# Nanobody design against a Burkholderiaceae nuclear transport factor 2 family protein

The target, a nuclear transport factor 2 family protein from Burkholderiaceae: MQTNTTVVQTFYDSLATGDLAKALSCLDENIEWITMWDYRANGRGPDAVAEGVLKPFVTDWKQAALVPDRFVAQDDSVISLGRFDLVHAVTGKRAVGRYAHAWTVKGGRIVRFEQFIDTLAVKNASH

The starting nanobody (both chains are numbered sequentially): EVQLVESGGGLVQAGGSLRLSCVASGIDSKKGYMAWYRQPPGNERDWVATISPRPVFAADSVKGRFTVSRDNAKNTLYLQMNSLEPEDTATYYCWDFWYNIWGQGTLVTVSS

In silico complex, binder last:
């Protein structure tokens, strides 16, 4: 039986290694995905996340590291704090900063994600 | 109709090589994120390697032995498997991220 933190760590690890099928399998069929930057899910579920967030993100950023360095978990909630280090595919510019992610995990699946991130760093690297 | 069809599996001796093919139809696979997975008998499906427009990734267990490539003119993804070991015995599946579809699989058996 996985812990809630382990479910979230599996999602990060799967994205980092390129195992996108496993990353998507961590998501509940009705997941709510809330972002602060411009990549947004239009609706609920893994397909909305893939279309609005993952596909455009992997297209725009030729190197992407989101490395959690602290987890705080209680009940269904997992908060991860970490560092992002991104290189834009077109401009070649680097975006480095900190993030906070709020995850809700139920039944071994991620049902909600909310992102807090330095959007200025990301936007400046896109231009 | 959107389809992935794997081929090239078979029986091979340890130390041998095989090349698997995944023909995509009804999709433009040259712009996509595609991957090979394998399912050993009685086990879960494991990731093998991913190809995207830029980086190519492979699982640690197959690095240096397996190479993924793509022929965009034929809309075909390849997996070149060298130095095969009995532990590589599995059904190998092709997966497309953009369409979230799987092929039917092709069986690779590596005998010692």
């Amino acid at each position: 039986m996985q812990t809630n933190t382990t479910v979230v760590q599996t999602f990060y690890d799967s994205l980092a290694t390129g195992d996108l099928a496993k990353a998507l399998s961590c998501l509940d069929e009705n997941i709510e995905w809330i972002t602060m930057w411009d990549y947004r899910a239009n609706g609920r579920g893994p397909d909305a996340v893939a279309e609005g967030v993952l596909k455009p993100f992997v297209t725009d950023w030729k190197q992407a590291a989101l490395v959690p360095d602290r987890f705080v978990a209680q009940d269904d909630s997992v908060i991860s704090l970490g560092r992002f280090d991104l290189v834009h595919a077109v401009t070649g510019k680097r975006a480095v900063g900190r993030y906070a992610h709020a995850w809700t995990v139920k039944g071994g699946r991620i049902v909600r994600f909310e992102q807090f991130i330095d959007t200025l760093a990301v936007k400046n690297a896109s231009h | 109709e959107v389809q992935l069809v794997e081929s090239g599996g078979g029986l091979v001796q340890a130390g041998g090589s095989l090349r698997l093919s995944c023909v995509a139809s009804g999709i433009d696979s040259k712009k996509g994120y595609m991957a090979w997975y394998r399912q050993p008998p009685g086990n879960e499906r494991d990731w093998v390697a991913t190809i995207s427009p830029r980086p190519v990734f492979a699982a640690d267990s197959v690095k240096g032995r397996f190479t993924v490539s793509r022929d965009n003119a034929k809309n075909t993804l390849y997996l070149q498997m060298n130095s095969l070991e009995p532990e590589d015995t599995a059904t190998y599946y092709c997966w497309d991220f953009w369409y979230n579809i799987w092929g039917q699989g092709t069986l690779v058996t590596v005998s010692s």

All structures and outcomes here are computational predictions, and none has been measured in an experiment.

## N to R at position 100

Changing N to R at position 100, in the binder's CDR3, is predicted to strengthen binding greatly. The asparagine only grazes target D47. The arginine forms salt bridges with target D47 and E51 and packs against L24 and A50, while binder F97 gains contact with target L54. A long, positive side chain appears to suit this acidic stretch of helix, despite the like charge of target K55 nearby. This candidate becomes the incumbent, the best design so far.

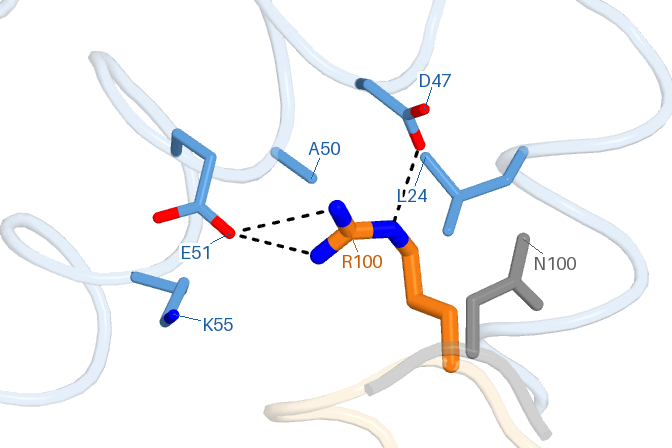
N to R at position 100, with the old side chain in gray, the new one in orange, and target L24, D47, A50, E51 and K55 in blue. Here and below, any dashes link polar atoms that lie close in one sampled model; the text follows the consensus of the predictions, so the two can differ.

## F to G at position 97

With F to G at position 97, in CDR3, predicted affinity falls sharply. The phenylalanine lies against target L20, L24, A50, L54 and K55, a largely hydrophobic helical surface. The glycine candidate cannot be docked reliably, probably because nothing replaces that ring. The incumbent stands.

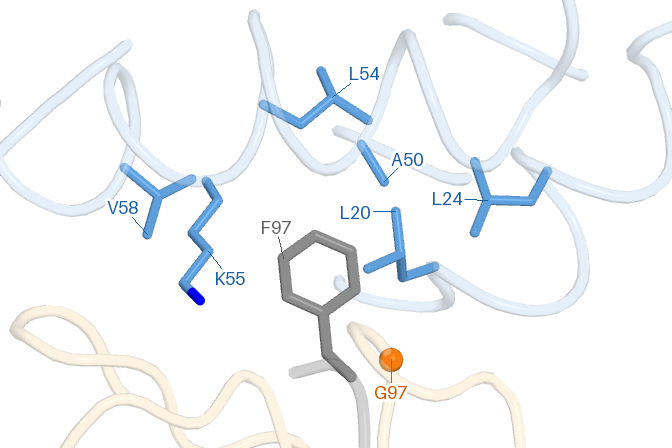
F to G at position 97, with target L20, L24, A50, L54 and K55.

## W to I at position 95

The edit W to I at position 95, also in CDR3, is strongly disfavored by the calculation. The tryptophan covers target L20 and A21, and with isoleucine the model finds no dependable binding mode. Since isoleucine is also hydrophobic, the size or flat shape of the ring seems to matter. The edit is dropped.

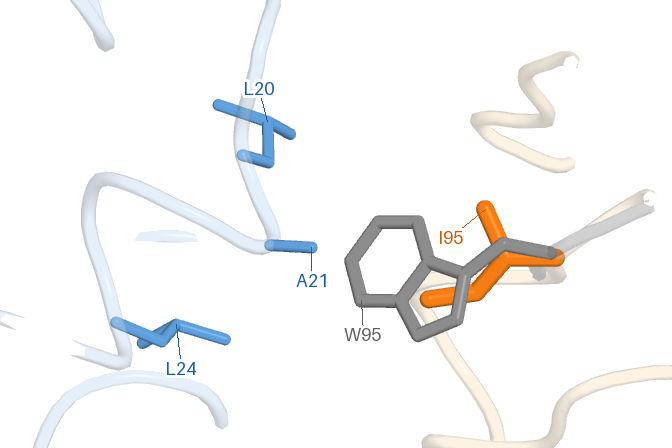
W to I at position 95, overlaid on the incumbent's pose, with target L20, A21 and L24.

## Y to F at position 33, F to W at position 57, W to F at position 98

This candidate combines Y to F at position 33 (CDR1), F to W at position 57 (CDR2) and W to F at position 98 (CDR3), and is computed to be very unfavorable. Binder F33 still packs on target L20 and V58. Binder W57 turns a glancing contact into a hydrogen bond with the backbone of target A16 and packing on T17 and G18.

In CDR3, however, position 98 loses its backbone hydrogen bond to target K55, F97 loses contact with that lysine, and R100 loses target A50 and the E51 salt bridge. These losses may outweigh the gains, though no single edit can be blamed. The incumbent is unchanged.

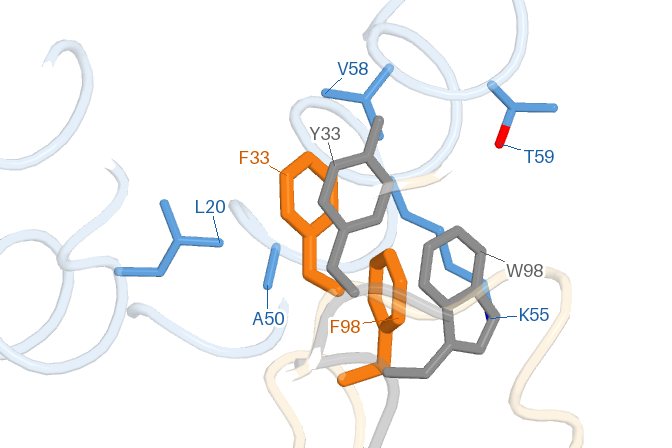
Y to F at position 33 and W to F at position 98, with target L20, K55 and V58.

## R to W at position 54, W to S at position 95, R to Y at position 100

Together, R to W at position 54 (CDR2), W to S at position 95 and R to Y at position 100 are predicted to impair binding severely. In the incumbent, R54 packs on target V58 and K62 and hydrogen-bonds to the W61 backbone. The candidate's placement is too uncertain to show what replaces this. Losing both the ring at 95 and the charge at 100 is a plausible cause, and none of the edits is kept.

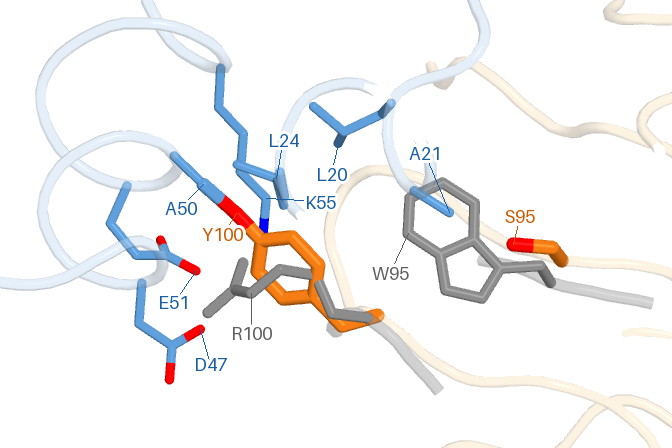
R to Y at position 100 and W to S at position 95, with target L20, A21, D47 and E51.

## Y to W at position 33, F to L at position 97, R to Y at position 100

Predicted affinity falls steeply with Y to W at position 33, F to L at position 97 and R to Y at position 100. Binder W33 retains target L20 and V58, but L97 reaches only L20, and Y100 rests on target L24 without salt bridges. New contacts from binder W47 and F57 to target G18 apparently cannot offset the thinner CDR3 interface. The incumbent remains.

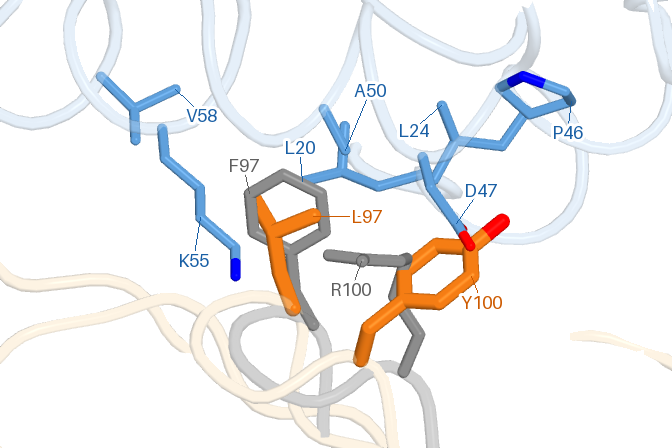
R to Y at position 100 and F to L at position 97, with target L20, L24, D47 and A50.

## W to F at position 98

On its own, W to F at position 98 leaves predicted affinity about the same. The smaller ring still packs on target K55. The backbone hydrogen bond to that lysine disappears, but so does the lysine's close approach to binder R100, and the two effects may cancel. This edit alone therefore does not explain the earlier result with F33 and W57. The incumbent keeps W98.

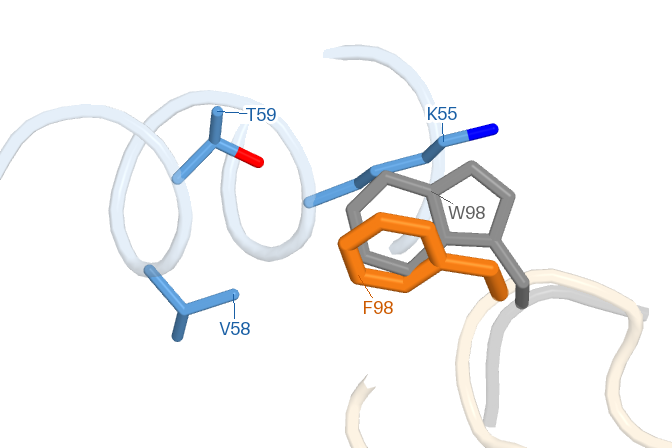
W to F at position 98, with target K55, V58 and T59.

## F to Q at position 57, W to Y at position 98, R to N at position 100

The calculation heavily disfavors F to Q at position 57 combined with W to Y at position 98 and R to N at position 100. Binder Q57 hydrogen-bonds to the backbone of target A16 and T17, and Y98 adds a hydrogen bond to target T59 while holding on to K55. N100, though, again only brushes target D47. The added hydrogen bonds seem a poor exchange for the arginine's salt bridges and packing, and the candidate is set aside.

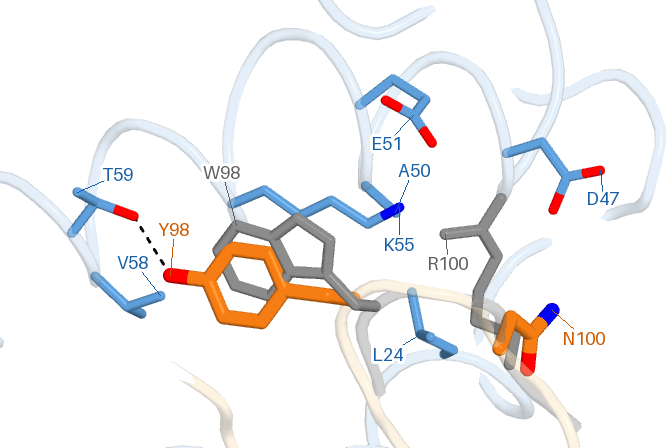
W to Y at position 98 and R to N at position 100, with target D47, E51, K55 and T59.

## R to K at position 54, F to T at position 57, R to S at position 100

Making R to K at position 54, F to T at position 57 and R to S at position 100 is predicted to weaken binding greatly. Binder K54 keeps only a faint contact with target K62, while T57 packs on target T17 and hydrogen-bonds to its backbone. S100, short and uncharged, makes no lasting contact, which probably explains much of the loss. The incumbent holds.

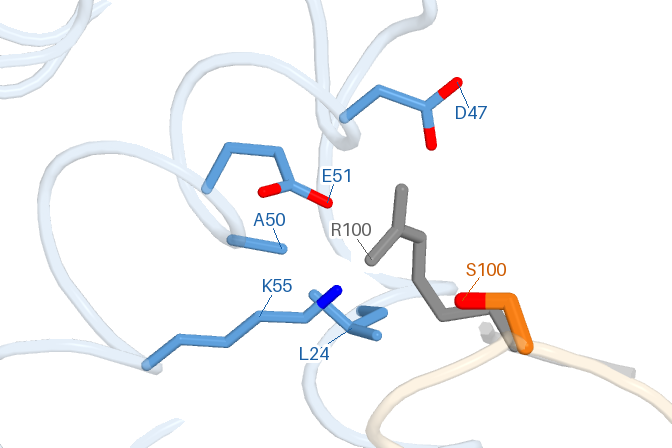
R to S at position 100, with target L24, D47, A50 and E51.

## F to L at position 97, W to F at position 98, R to T at position 100

A candidate with F to L at position 97, W to F at position 98 and R to T at position 100 is computed to be highly unfavorable. Binder F98 keeps its hold on target K55 and adds V58. L97 covers only target L20 and L54, and T100 has no stable partner. The smaller side chains at 97 and 100 are the likely causes, and nothing is carried forward.

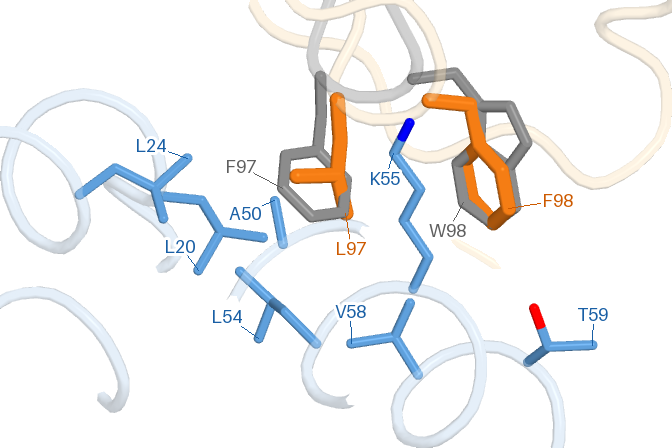
F to L at position 97 and W to F at position 98, with target L20, L24, L54, K55 and V58.

## T to L at position 50, W to L at position 95, F to M at position 97

For T to L at position 50 (CDR2), W to L at position 95 and F to M at position 97, predicted affinity falls a long way. No trustworthy complex emerges. Leucine lacks the hydroxyl with which binder T50 can hydrogen-bond to the backbone of target G18, and both rings over target L20 give way to aliphatic chains. Any of these could contribute. The incumbent is retained.

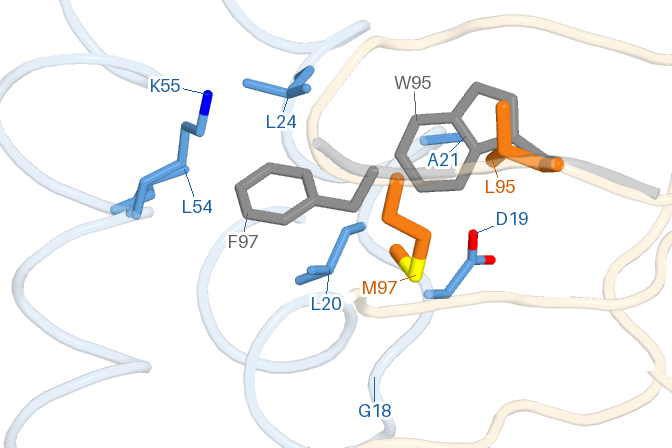
F to M at position 97 and W to L at position 95, overlaid on the incumbent's pose, with target L20, A21, L24 and L54.

## T to S at position 50, R to Q at position 54, F to H at position 97

The combination of T to S at position 50, R to Q at position 54 and F to H at position 97 is predicted to impair binding substantially. The model cannot settle on a pose, so the new contacts are unknown. Serine preserves a hydroxyl, whereas histidine brings a polar ring to the target's leucine patch, making position 97 a reasonable suspect. The edits are discarded.

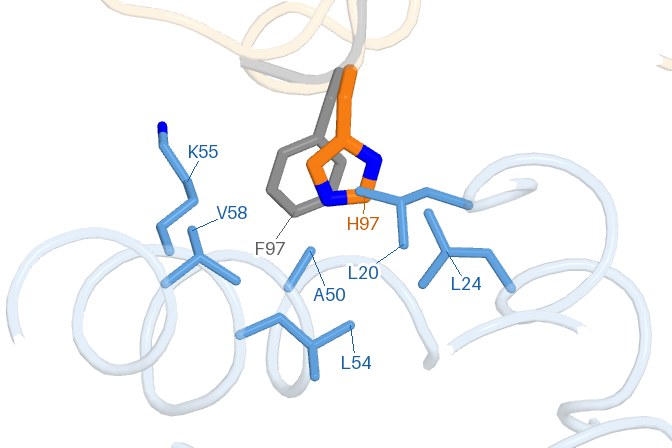
F to H at position 97, overlaid on the incumbent's pose, with target L20, L24 and L54.

## Y to H at position 33, T to R at position 50, R to G at position 100

Y to H at position 33, T to R at position 50 and R to G at position 100 are together strongly disfavored by the calculation. Again the binder has no reliable placement. Glycine cannot form the salt bridges, arginine may crowd the loop at target G18, and histidine offers target L20 and V58 a less hydrophobic ring. These effects cannot be separated, and the incumbent stays.

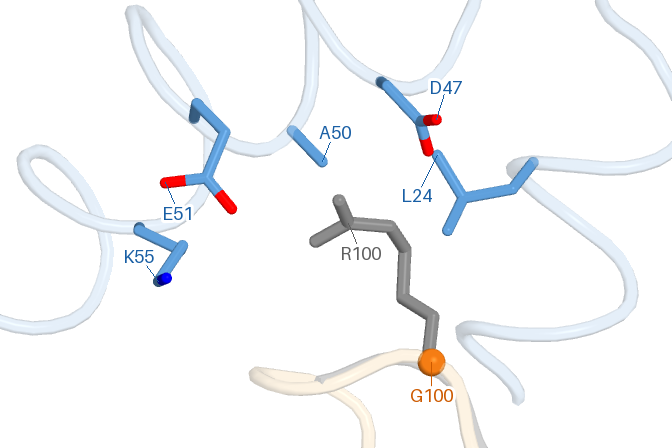
R to G at position 100, overlaid on the incumbent's pose, with target D47, E51 and K55.

## R to F at position 54

The single edit R to F at position 54 is predicted to improve binding. The arginine's contacts with target V58 and the W61 backbone give way to packing on target K62 and A89, and binder F57 picks up target G18. A neutral ring can lie along the lysine's aliphatic stem without bringing a second positive charge, which may explain the gain. This candidate is the new incumbent.

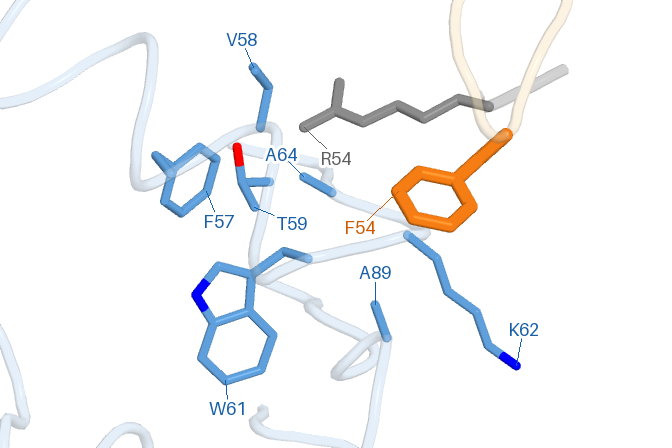
R to F at position 54, with target V58, W61, K62 and A89.

## F to D at position 97

Changing F to D at position 97 is computed to be very unfavorable. The ring's packing on target L20, L24, A50, L54 and K55 has no counterpart, as the candidate yields no credible pose. Burying a small, charged side chain among leucines is probably costly, even with a lysine nearby. F97 stays.

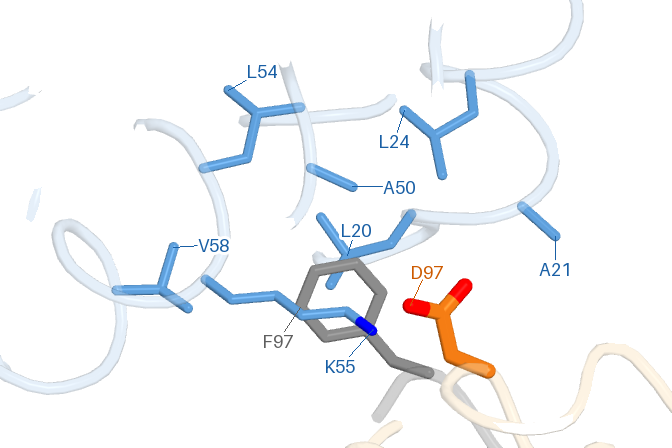
F to D at position 97, with target L20, L24, L54 and K55.

## K to G at position 31, P to S at position 55, Y to D at position 99

With K to G at position 31 (CDR1), P to S at position 55 (CDR2) and Y to D at position 99 (CDR3), predicted affinity rises. Direct contacts do not explain this: positions 31 and 99 have no steady partner before or after, and position 55 only skims target K62 either way.

Elsewhere, binder F54 extends onto target T59 and W61, and R100 is no longer close to target K55. Binder F57 loses target G18, and W98 loses its backbone hydrogen bond. The loops may have shifted, but no one edit can take the credit. All three enter the incumbent.

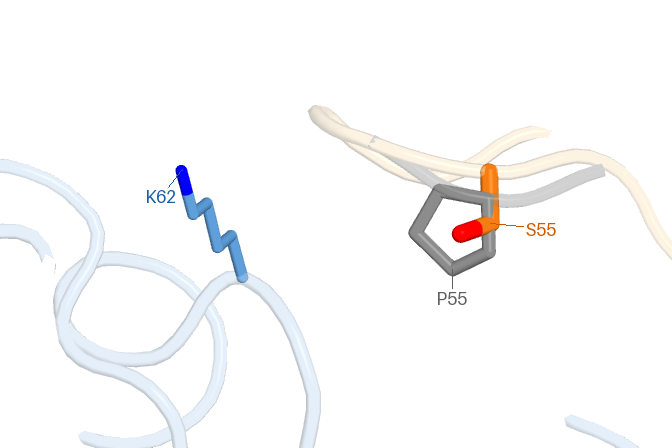
P to S at position 55, with target K62.

## F to R at position 54

The edit F to R at position 54 is predicted to weaken binding. The arginine packs on target K62 and hydrogen-bonds to the V58 backbone, but gives up the ring's packing on T59, W61 and A89. Binder W98 regains its hydrogen bond, while F97 loses target L24 and R100 again sits near target K55. Phenylalanine is thus preferred to arginine in both backgrounds, and the incumbent keeps it.

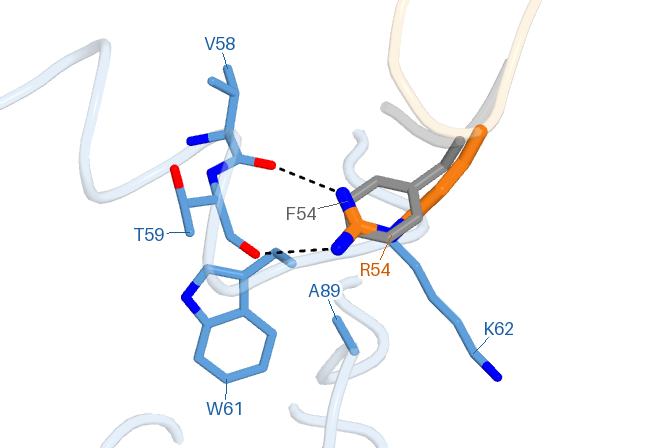
F to R at position 54, with target V58, T59, W61, K62 and A89.

## G to H at position 32, T to S at position 50, W to F at position 98

The calculation favors G to H at position 32 (CDR1) together with T to S at position 50 and W to F at position 98. Position 32 has no persistent target contact in either form, and F98 packs on target K55 and V58 as the tryptophan does. Binder S50 keeps the hydrogen bond to the backbone of target G18 but no longer packs on it. Binder W47 now does, and Y33 gains its own hydrogen bond to that backbone. The smaller serine may let its neighbors close in, although no candidate tests it alone. All three edits are kept.

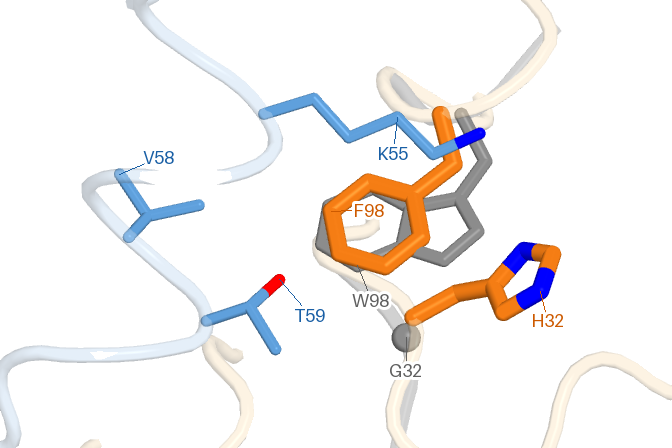
W to F at position 98 and G to H at position 32, with target K55, V58 and T59.

## The resulting design and the target's preferences

That last candidate is the best overall, with a confidently modelled interface and much higher predicted affinity than the start. It carries G31, H32, S50, F54, S55, F98, D99 and R100.

Its sequence: EVQLVESGGGLVQAGGSLRLSCVASGIDSKGHYMAWYRQPPGNERDWVASISPFSVFAADSVKGRFTVSRDNAKNTLYLQMNSLEPEDTATYYCWDFFDRIWGQGTLVTVSS

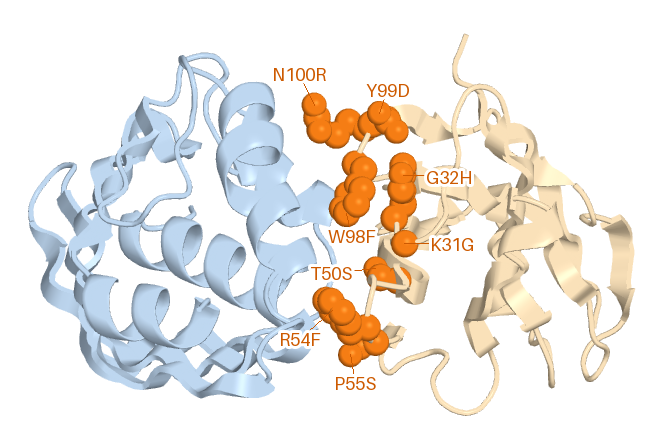
The whole complex, with the target in pale blue, the binder in pale orange, and side chains that differ from the start as orange spheres.

The predictions favor large aromatic side chains at binder positions 95 and 97, covering the hydrophobic surface around target L20 and L24. Beside them they favor arginine at 100, which reaches target D47 and E51. At 54, phenylalanine against target T59, W61, K62 and A89 is preferred to arginine, while 98 accepts either tryptophan or phenylalanine against target K55 and V58.

Around the target's G18 loop, the favored designs keep a small hydroxyl side chain at binder position 50 and tyrosine at 33, though neither position is tested alone. Binder framework residues Y37, W47 and W102 complete the interface across target T17, G18, D19 and A21, and are never varied.

The predictions argue against shrinking the rings at 95 or 97, placing a negative charge at 97, or giving up the arginine at 100. Extra hydrogen bonds from binder positions 57 or 98 do not rescue any candidate that loses its salt bridge to target E51.